Engineer: The target is the bacterial endoribonuclease YoeB.

Target sequence: MKWKILIEDSAEKDLVRFRRRDRKLYTKCFDLIRDIAKDPRTGIGKPERLRYHAAESWSRRVSEEHRLIYWINSAEQTVIVTSCYSHYGEH

Starting minibinder: GIVINYENPDSLIFILYLFLGDIDSDKLEKIIEAVKKYGSSKDEEEKKVLLEDIKKRFKEILEDIEEEDEEEKKLISSMVNDYIEAAESR

A model of the two together, with the target as the first chain:
Amino acid sequence: MKWKILIEDSAEKDLVRFRRRDRKLYTKCFDLIRDIAKDPRTGIGKPERLRYHAAESWSRRVSEEHRLIYWINSAEQTVIVTSCYSHYGEH
Amino acid sequence: GIVINYENPDSLIFILYLFLGDIDSDKLEKIIEAVKKYGSSKDEEEKKVLLEDIKKRFKEILEDIEEEDEEEKKLISSMVNDYIEAAESR
């Protein structure tokens, strides 16, 4: 059974920016999201647990410069995607 | 926010808009109409017919996408197929 994905407004804005400016990054973001829906803790993009967060937060590589940032709500079987435009911590 | 939930037909509509919002609007409107009918139907035979119609319409839309966008075609096809497989398993 696949995980539910919530793309927050901040990540949605990043995706719109990529779609307009770099379709390969846009495509990569959704490739990662599709893989996250299968298993948010393993898969493509070098998934990496982020320390010093209250929630179980992870990153995956979109490109050399950009990371997909998300956190896992295991109780609701939901993954919340918060950013895909910039490196962790830039907001 | 945007919700992708393979148990919810609205997620398929969102996926279609994300990738196909700038193609032939008539084809996009017709597949979305079919998805909406699928989601509101309580008749299992009607749902099977609608699901096959959705598959056919999606194949036609994929033929309109440029060959240089092959990676994007593979991705959207995979995401739509994930939804279809989940729907058929229910």

Analyst: Every structure and binding effect here is predicted by computation rather than measured.

Engineer: What does D82→S, in the binder's fourth helix, do?

Analyst: It is expected to reduce affinity. The aspartate forms a salt bridge with target R34 and rests against target K2. Serine is shorter and uncharged, so losing that attraction may be the cause, but the mutant cannot be placed reliably on the target.

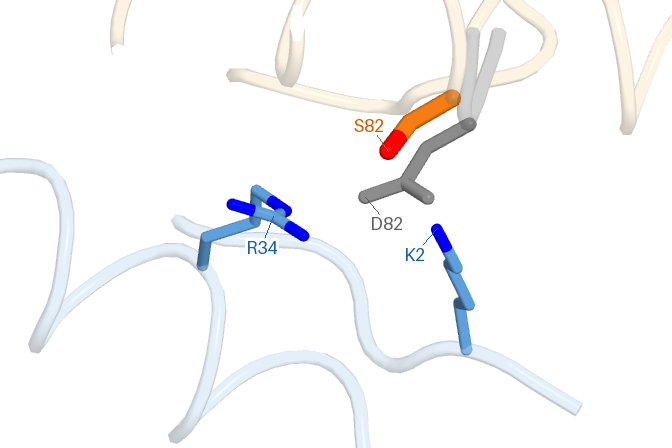
Binder D82→S beside target K2 and R34, with the old side chain gray, the new one orange and target residues blue. In every panel, a dashed line is a polar contact in that particular model; only those that persist from model to model count as bonds in the text.

Engineer: What about G1→L at the N-terminus, L18→Y in the first helix and L75→R in the fourth?

Analyst: That mutant comes out behind in the prediction, with an uncertain binding mode. Originally, binder G1 hydrogen-bonds to target D9, and both leucines touch target F30. A bulkier ring or a charge may fit poorly there, though the mutations cannot be judged separately.

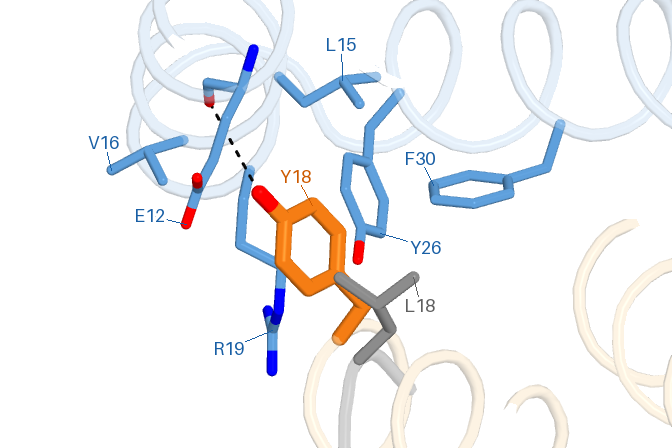
Binder L18→Y with target E12, L15, V16, R19, Y26 and F30.

Engineer: And I2→K in the binder's strand, with N5→R and E7→D in the following loop?

Analyst: It is inferior by the score. Binder I2 pairs its backbone with target I7, while binder N5 touches target K4 and binder E7 grazes target M1. The mutant's placement is too doubtful to say which contacts survive.

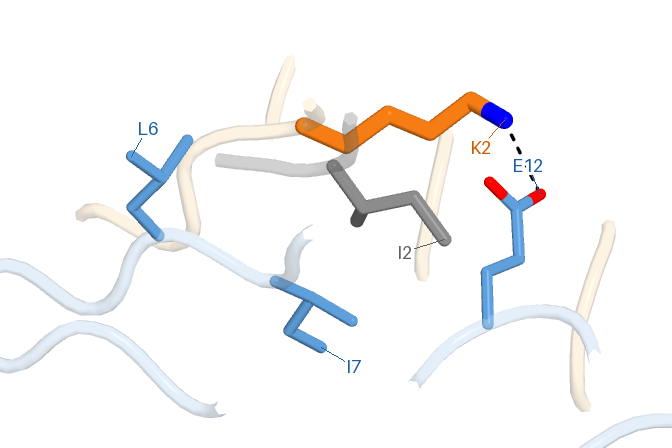
Binder I2→K near target L6, I7 and E12.

Engineer: How does M79→Y, in the fourth helix, fare?

Analyst: It is expected to enhance affinity, and replaces the starting design as the baseline. Methionine only brushes target F30 and R34. Tyrosine lies against both and hydrogen-bonds to their backbone. Its ring probably fills underused space while presenting a hydroxyl to the target helix.

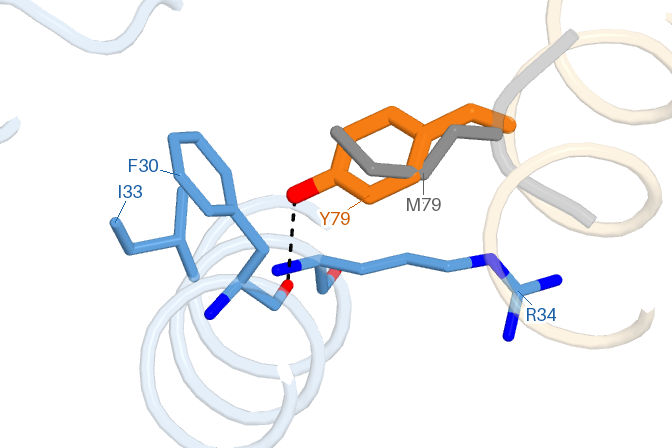
Binder M79→Y with target F30, I33 and R34.

Engineer: What happens with D82→N on that baseline?

Analyst: The mutant is expected to be a much weaker binder, and no dependable complex emerges. Asparagine is nearly the size of aspartate but cannot form its salt bridge with target R34, which suggests that the charge matters in this version of the binder.

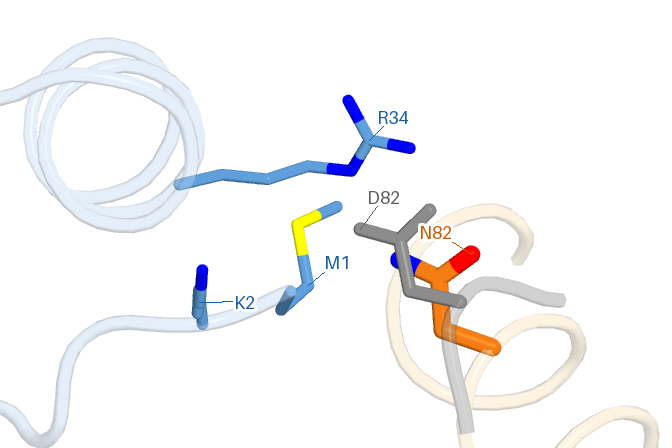
Binder D82→N near target M1, K2 and R34.

Engineer: And I2→K by itself?

Analyst: It comes out far behind in the prediction. Isoleucine sits against target I7 and E12, whereas the lysine mutant has no clear docking position. A branched, nonpolar side chain suits a strand and can shelter its backbone hydrogen bonds, which flexible, charged lysine probably does less well.

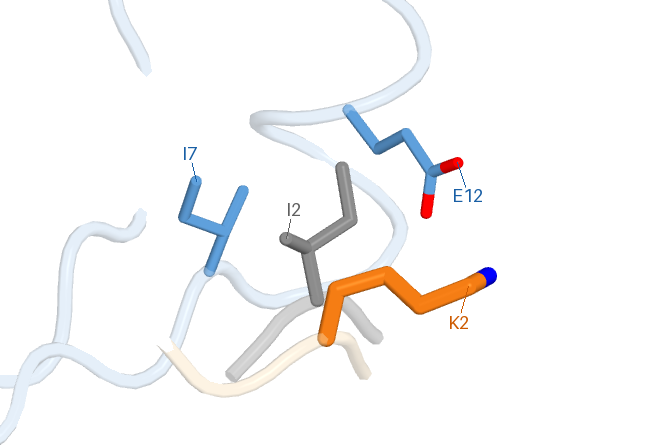
Binder I2→K beside target I7 and E12.

Engineer: What does S78→G do in the fourth helix?

Analyst: It is superior by the score and is carried forward. Serine leans on target R34, while glycine makes a backbone hydrogen bond to it. Binder V3 also gains contact with target K4. Glycine usually costs helix stability, but removing the side chain may allow a closer fit here.

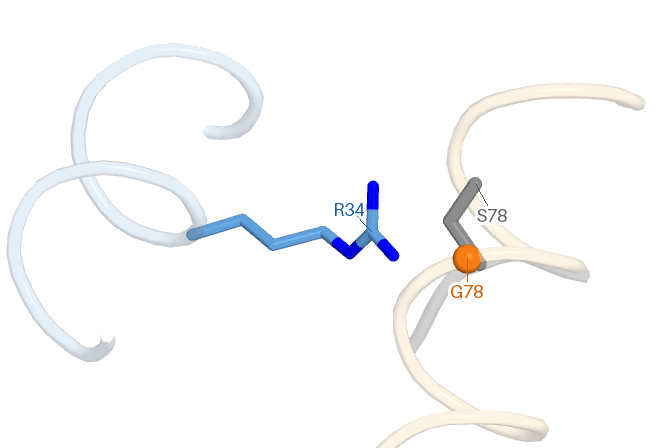
Binder S78→G beside target R34.

Engineer: What about Y79→W next door?

Analyst: That is expected to reduce affinity, so tyrosine stays. Tryptophan reaches target I33 and keeps the hydrogen bond to target F30, but loses the one to R34. Binder V3 and I4 also lose their packing against target K4 and I5, so the larger ring may disturb the strand's seating.

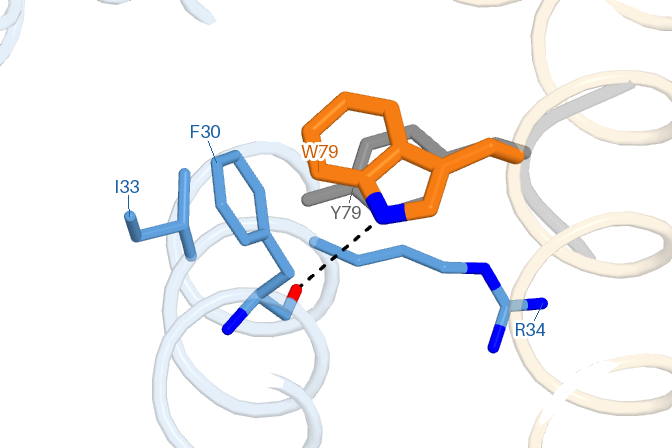
Binder Y79→W with target F30, I33 and R34.

Engineer: And Y79→D?

Analyst: It is far inferior by the score, and its position on the target is unresolved. Aspartate lacks the ring that covers target F30 and R34, is probably too short to reach their backbone, and would bring a charge to a largely nonpolar spot.

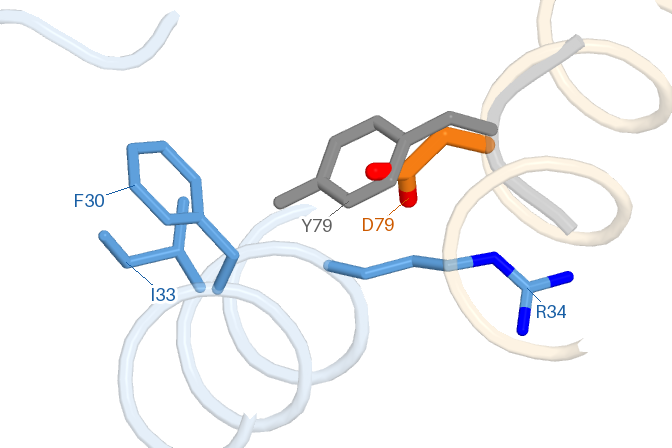
Binder Y79→D laid onto the baseline's pose, with target F30, I33 and R34.

Engineer: How about Y6→L in the loop after the strand, with L75→V in the fourth helix?

Analyst: The pair comes out ahead in the prediction and joins the baseline. Tyrosine touches only target K2, whereas leucine also meets target R34, A37 and K38. Valine retains the contacts with target T27, F30 and D31. Binder I15 gains target F30 and binder E7 gains target K2, though binder N5 and D82 lose some packing and binder E71 ends up near target D31. Leucine's broader contact is a plausible reason, but neither mutation is isolated.

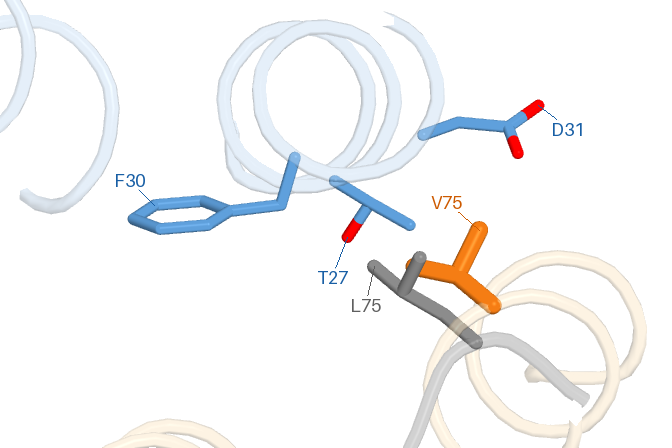
Binder L75→V with target T27, F30 and D31.

Engineer: What does E71→Q, also in the fourth helix, change?

Analyst: Predicted affinity is about the same, so the baseline keeps glutamate. Glutamine removes a negative charge near target D31, but only skims that residue and target T27. The apparent repulsion probably costs little.

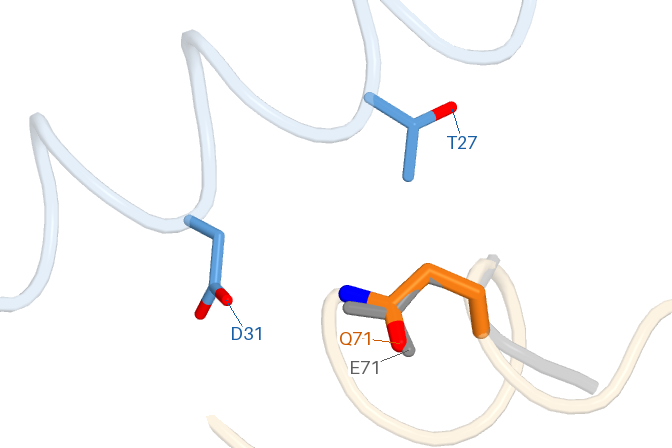
Binder E71→Q near target T27 and D31.

Engineer: What about G1→P and L18→A, with I32→V in the second helix?

Analyst: This mutant is expected to be a stronger binder, and all three are kept. Proline trades glycine's hydrogen bond to target D9 for contact with target L6. Alanine gives up leucine's packing against target Y26 and F30, and its backbone bonds to target R19. Binder I4 and F14 now reach target I33 and F30, respectively, and binder D22 bridges to target R19. Binder position 32 has no lasting contact either way. The smaller alanine may let its neighbors settle in, but the gain belongs to the combination.

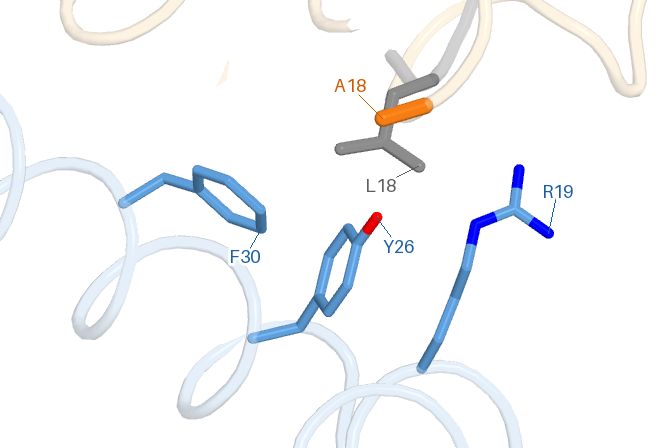
Binder L18→A with target R19, Y26 and F30.

Engineer: And N8→D, in the loop after the strand, together with D82→S?

Analyst: They come out about level in the prediction and are not adopted. Serine replaces salt bridges to target R34 and K38 with a hydrogen bond to R34, and binder L6 loses target K38. Binder position 8 makes no steady contact before or after. The charge at binder position 82 seems dispensable here, perhaps because the remodelled interface or the added aspartate compensates.

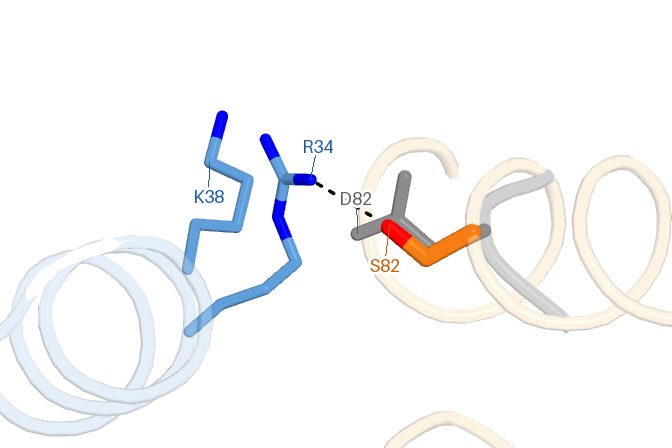
Binder D82→S beside target R34 and K38.

Engineer: How do E7→W in that loop and I15→Y in the first helix fare?

Analyst: They are expected to reduce affinity sharply. Tryptophan turns a glancing contact with target K2 into packing against K2 and W3, and tyrosine keeps isoleucine's contact with target F30. Despite some gains elsewhere, binder I2, I4 and L6 lose packing against target I7, I33 and K2, respectively. The added bulk may unsettle the strand.

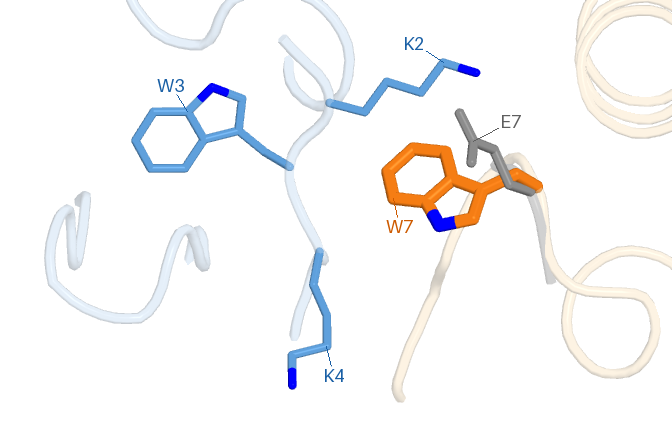
Binder E7→W with target K2, W3 and K4.

Engineer: What about I2→W with V75→L?

Analyst: That mutant falls far behind in the prediction. Tryptophan preserves the strand pairing, hydrogen-bonds to target E12 and reaches target L15, V16 and F30, while leucine touches the same residues as valine. However, binder A18 loses its bond to target R19, and binder D22 its salt bridges to target R19 and R23. Those losses may outweigh the extra packing.

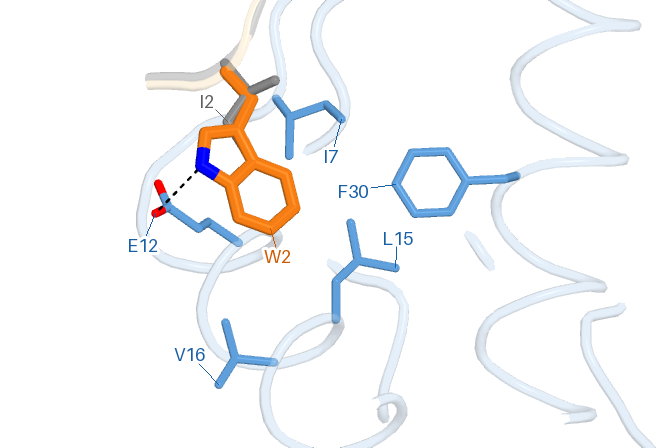
Binder I2→W with target I7, E12, L15, V16 and F30.

Engineer: And P1→H, with E72→P in the fourth helix?

Analyst: They are roughly tied with the baseline by the score, so it stands. Histidine still touches target L6 and adds a backbone hydrogen bond to target D9. Proline exchanges a salt bridge with target R23 for packing against R23 and T27, while binder F19 loses its hydrogen bond to target R23. Gains and losses may cancel.

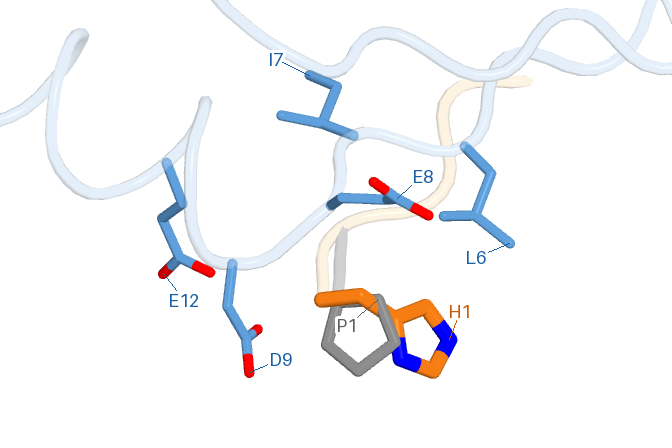
Binder P1→H near target L6, I7, E8, D9 and E12.

Engineer: What does P1→D do alone?

Analyst: It is expected to leave affinity about unchanged, and proline stays. Aspartate keeps the contact with target L6 and adds hydrogen bonds to target D9, but puts two negative charges close together. That, and binder D22 losing its bridge to target R23, may offset the new bonds.

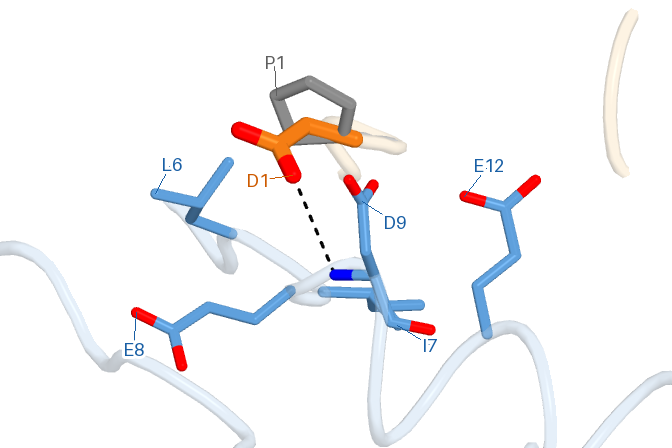
Binder P1→D near target L6, I7, E8, D9 and E12.

Engineer: How about F19→Q in the first helix, with D82→Y?

Analyst: The mutant is expected to be a far weaker binder. Phenylalanine covers target Y26, T27 and F30, and aspartate pairs with target R34 and K38. Neither replacement holds a steady contact. The binder shifts, and its I4 and L6 lose packing too. Removing a hydrophobic anchor and salt bridges together is the likely cause, though their shares are unknown.

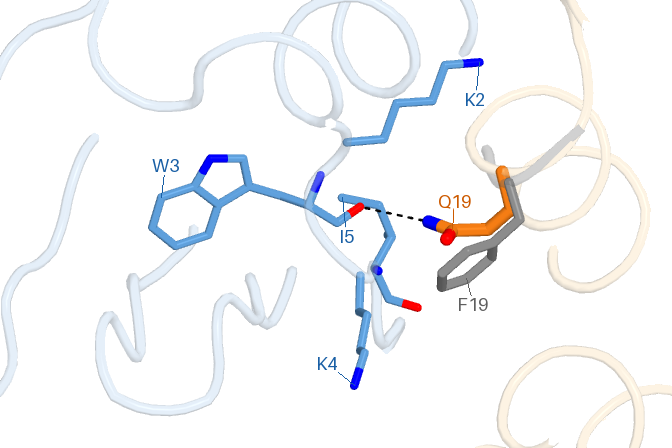
Binder F19→Q, with the old binder laid onto the new pose and target K2, W3, K4 and I5 drawn.

Engineer: And the loop mutations E7→Y and D22→Q, with D82→E?

Analyst: The combination is inferior by the score. Tyrosine makes fuller contact with target K2, and glutamate bridges to target K2 and R34 instead of R34 and K38. Glutamine loses the salt bridges to target R19 and R23, while binder I4, L6 and G78 also lose contacts. The missing charge at binder position 22 is one possible cause among several.

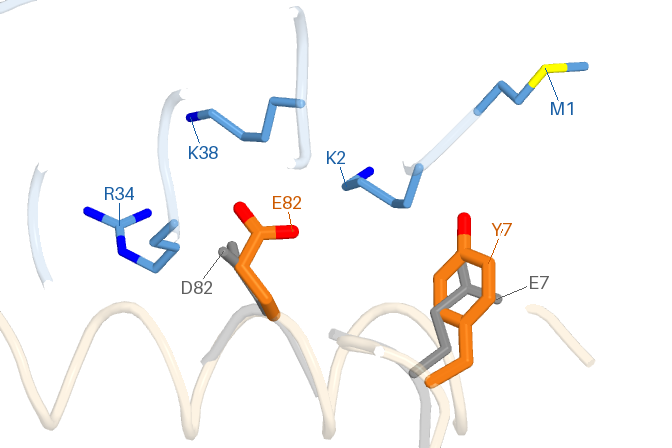
Binder D82→E and E7→Y with target M1, K2, R34 and K38.

Engineer: Which design is best overall?

Analyst: The baseline carrying G1→P, Y6→L, L18→A, I32→V, L75→V, S78→G and M79→Y, which comes out far ahead of the start in the prediction and has a confidently modelled interface.

Final sequence: PIVINLENPDSLIFILYAFLGDIDSDKLEKIVEAVKKYGSSKDEEEKKVLLEDIKKRFKEILEDIEEEDEEEKKVISGYVNDYIEAAESR

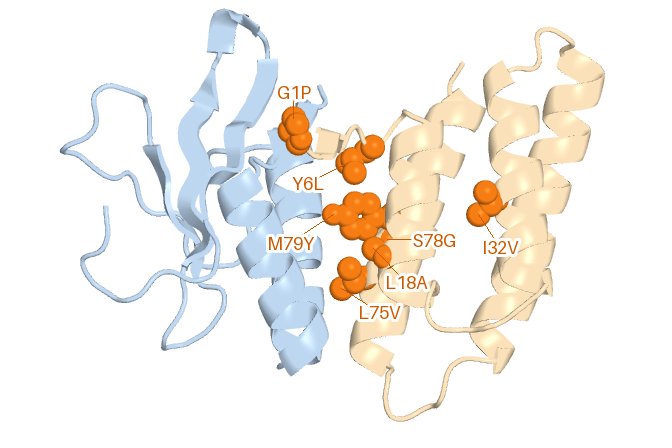
The final complex, with the target pale blue, the binder pale orange and side chains that differ from the start as orange spheres.

Engineer: What does this target want from a binder?

Analyst: The predictions favor a short nonpolar strand, with binder I2 and I4 paired to target I7 and I5, and a hydrophobic cluster of binder F14, I15, F19, V75 and Y79 around target F30. The clearest individual gains are tyrosine at binder position 79, which combines packing with hydrogen bonding, and glycine at 78. Binder L6, A18 and V75 are favored as parts of combinations.

Around that core, acidic side chains meet basic ones: binder D22 with target R19 and R23, and binder D82 with target R34 and K38, although the need for D82 depends on context. Binder positions 1, 71 and 72 tolerate some change.

In the binder, the predictions argue against lysine at 2 and aspartate or tryptophan at 79. Combined mutants also suggest avoiding a polar replacement for F19, an uncharged residue at 22, and large aromatics at 2, 7 or 15, where new contacts can come at the expense of existing ones.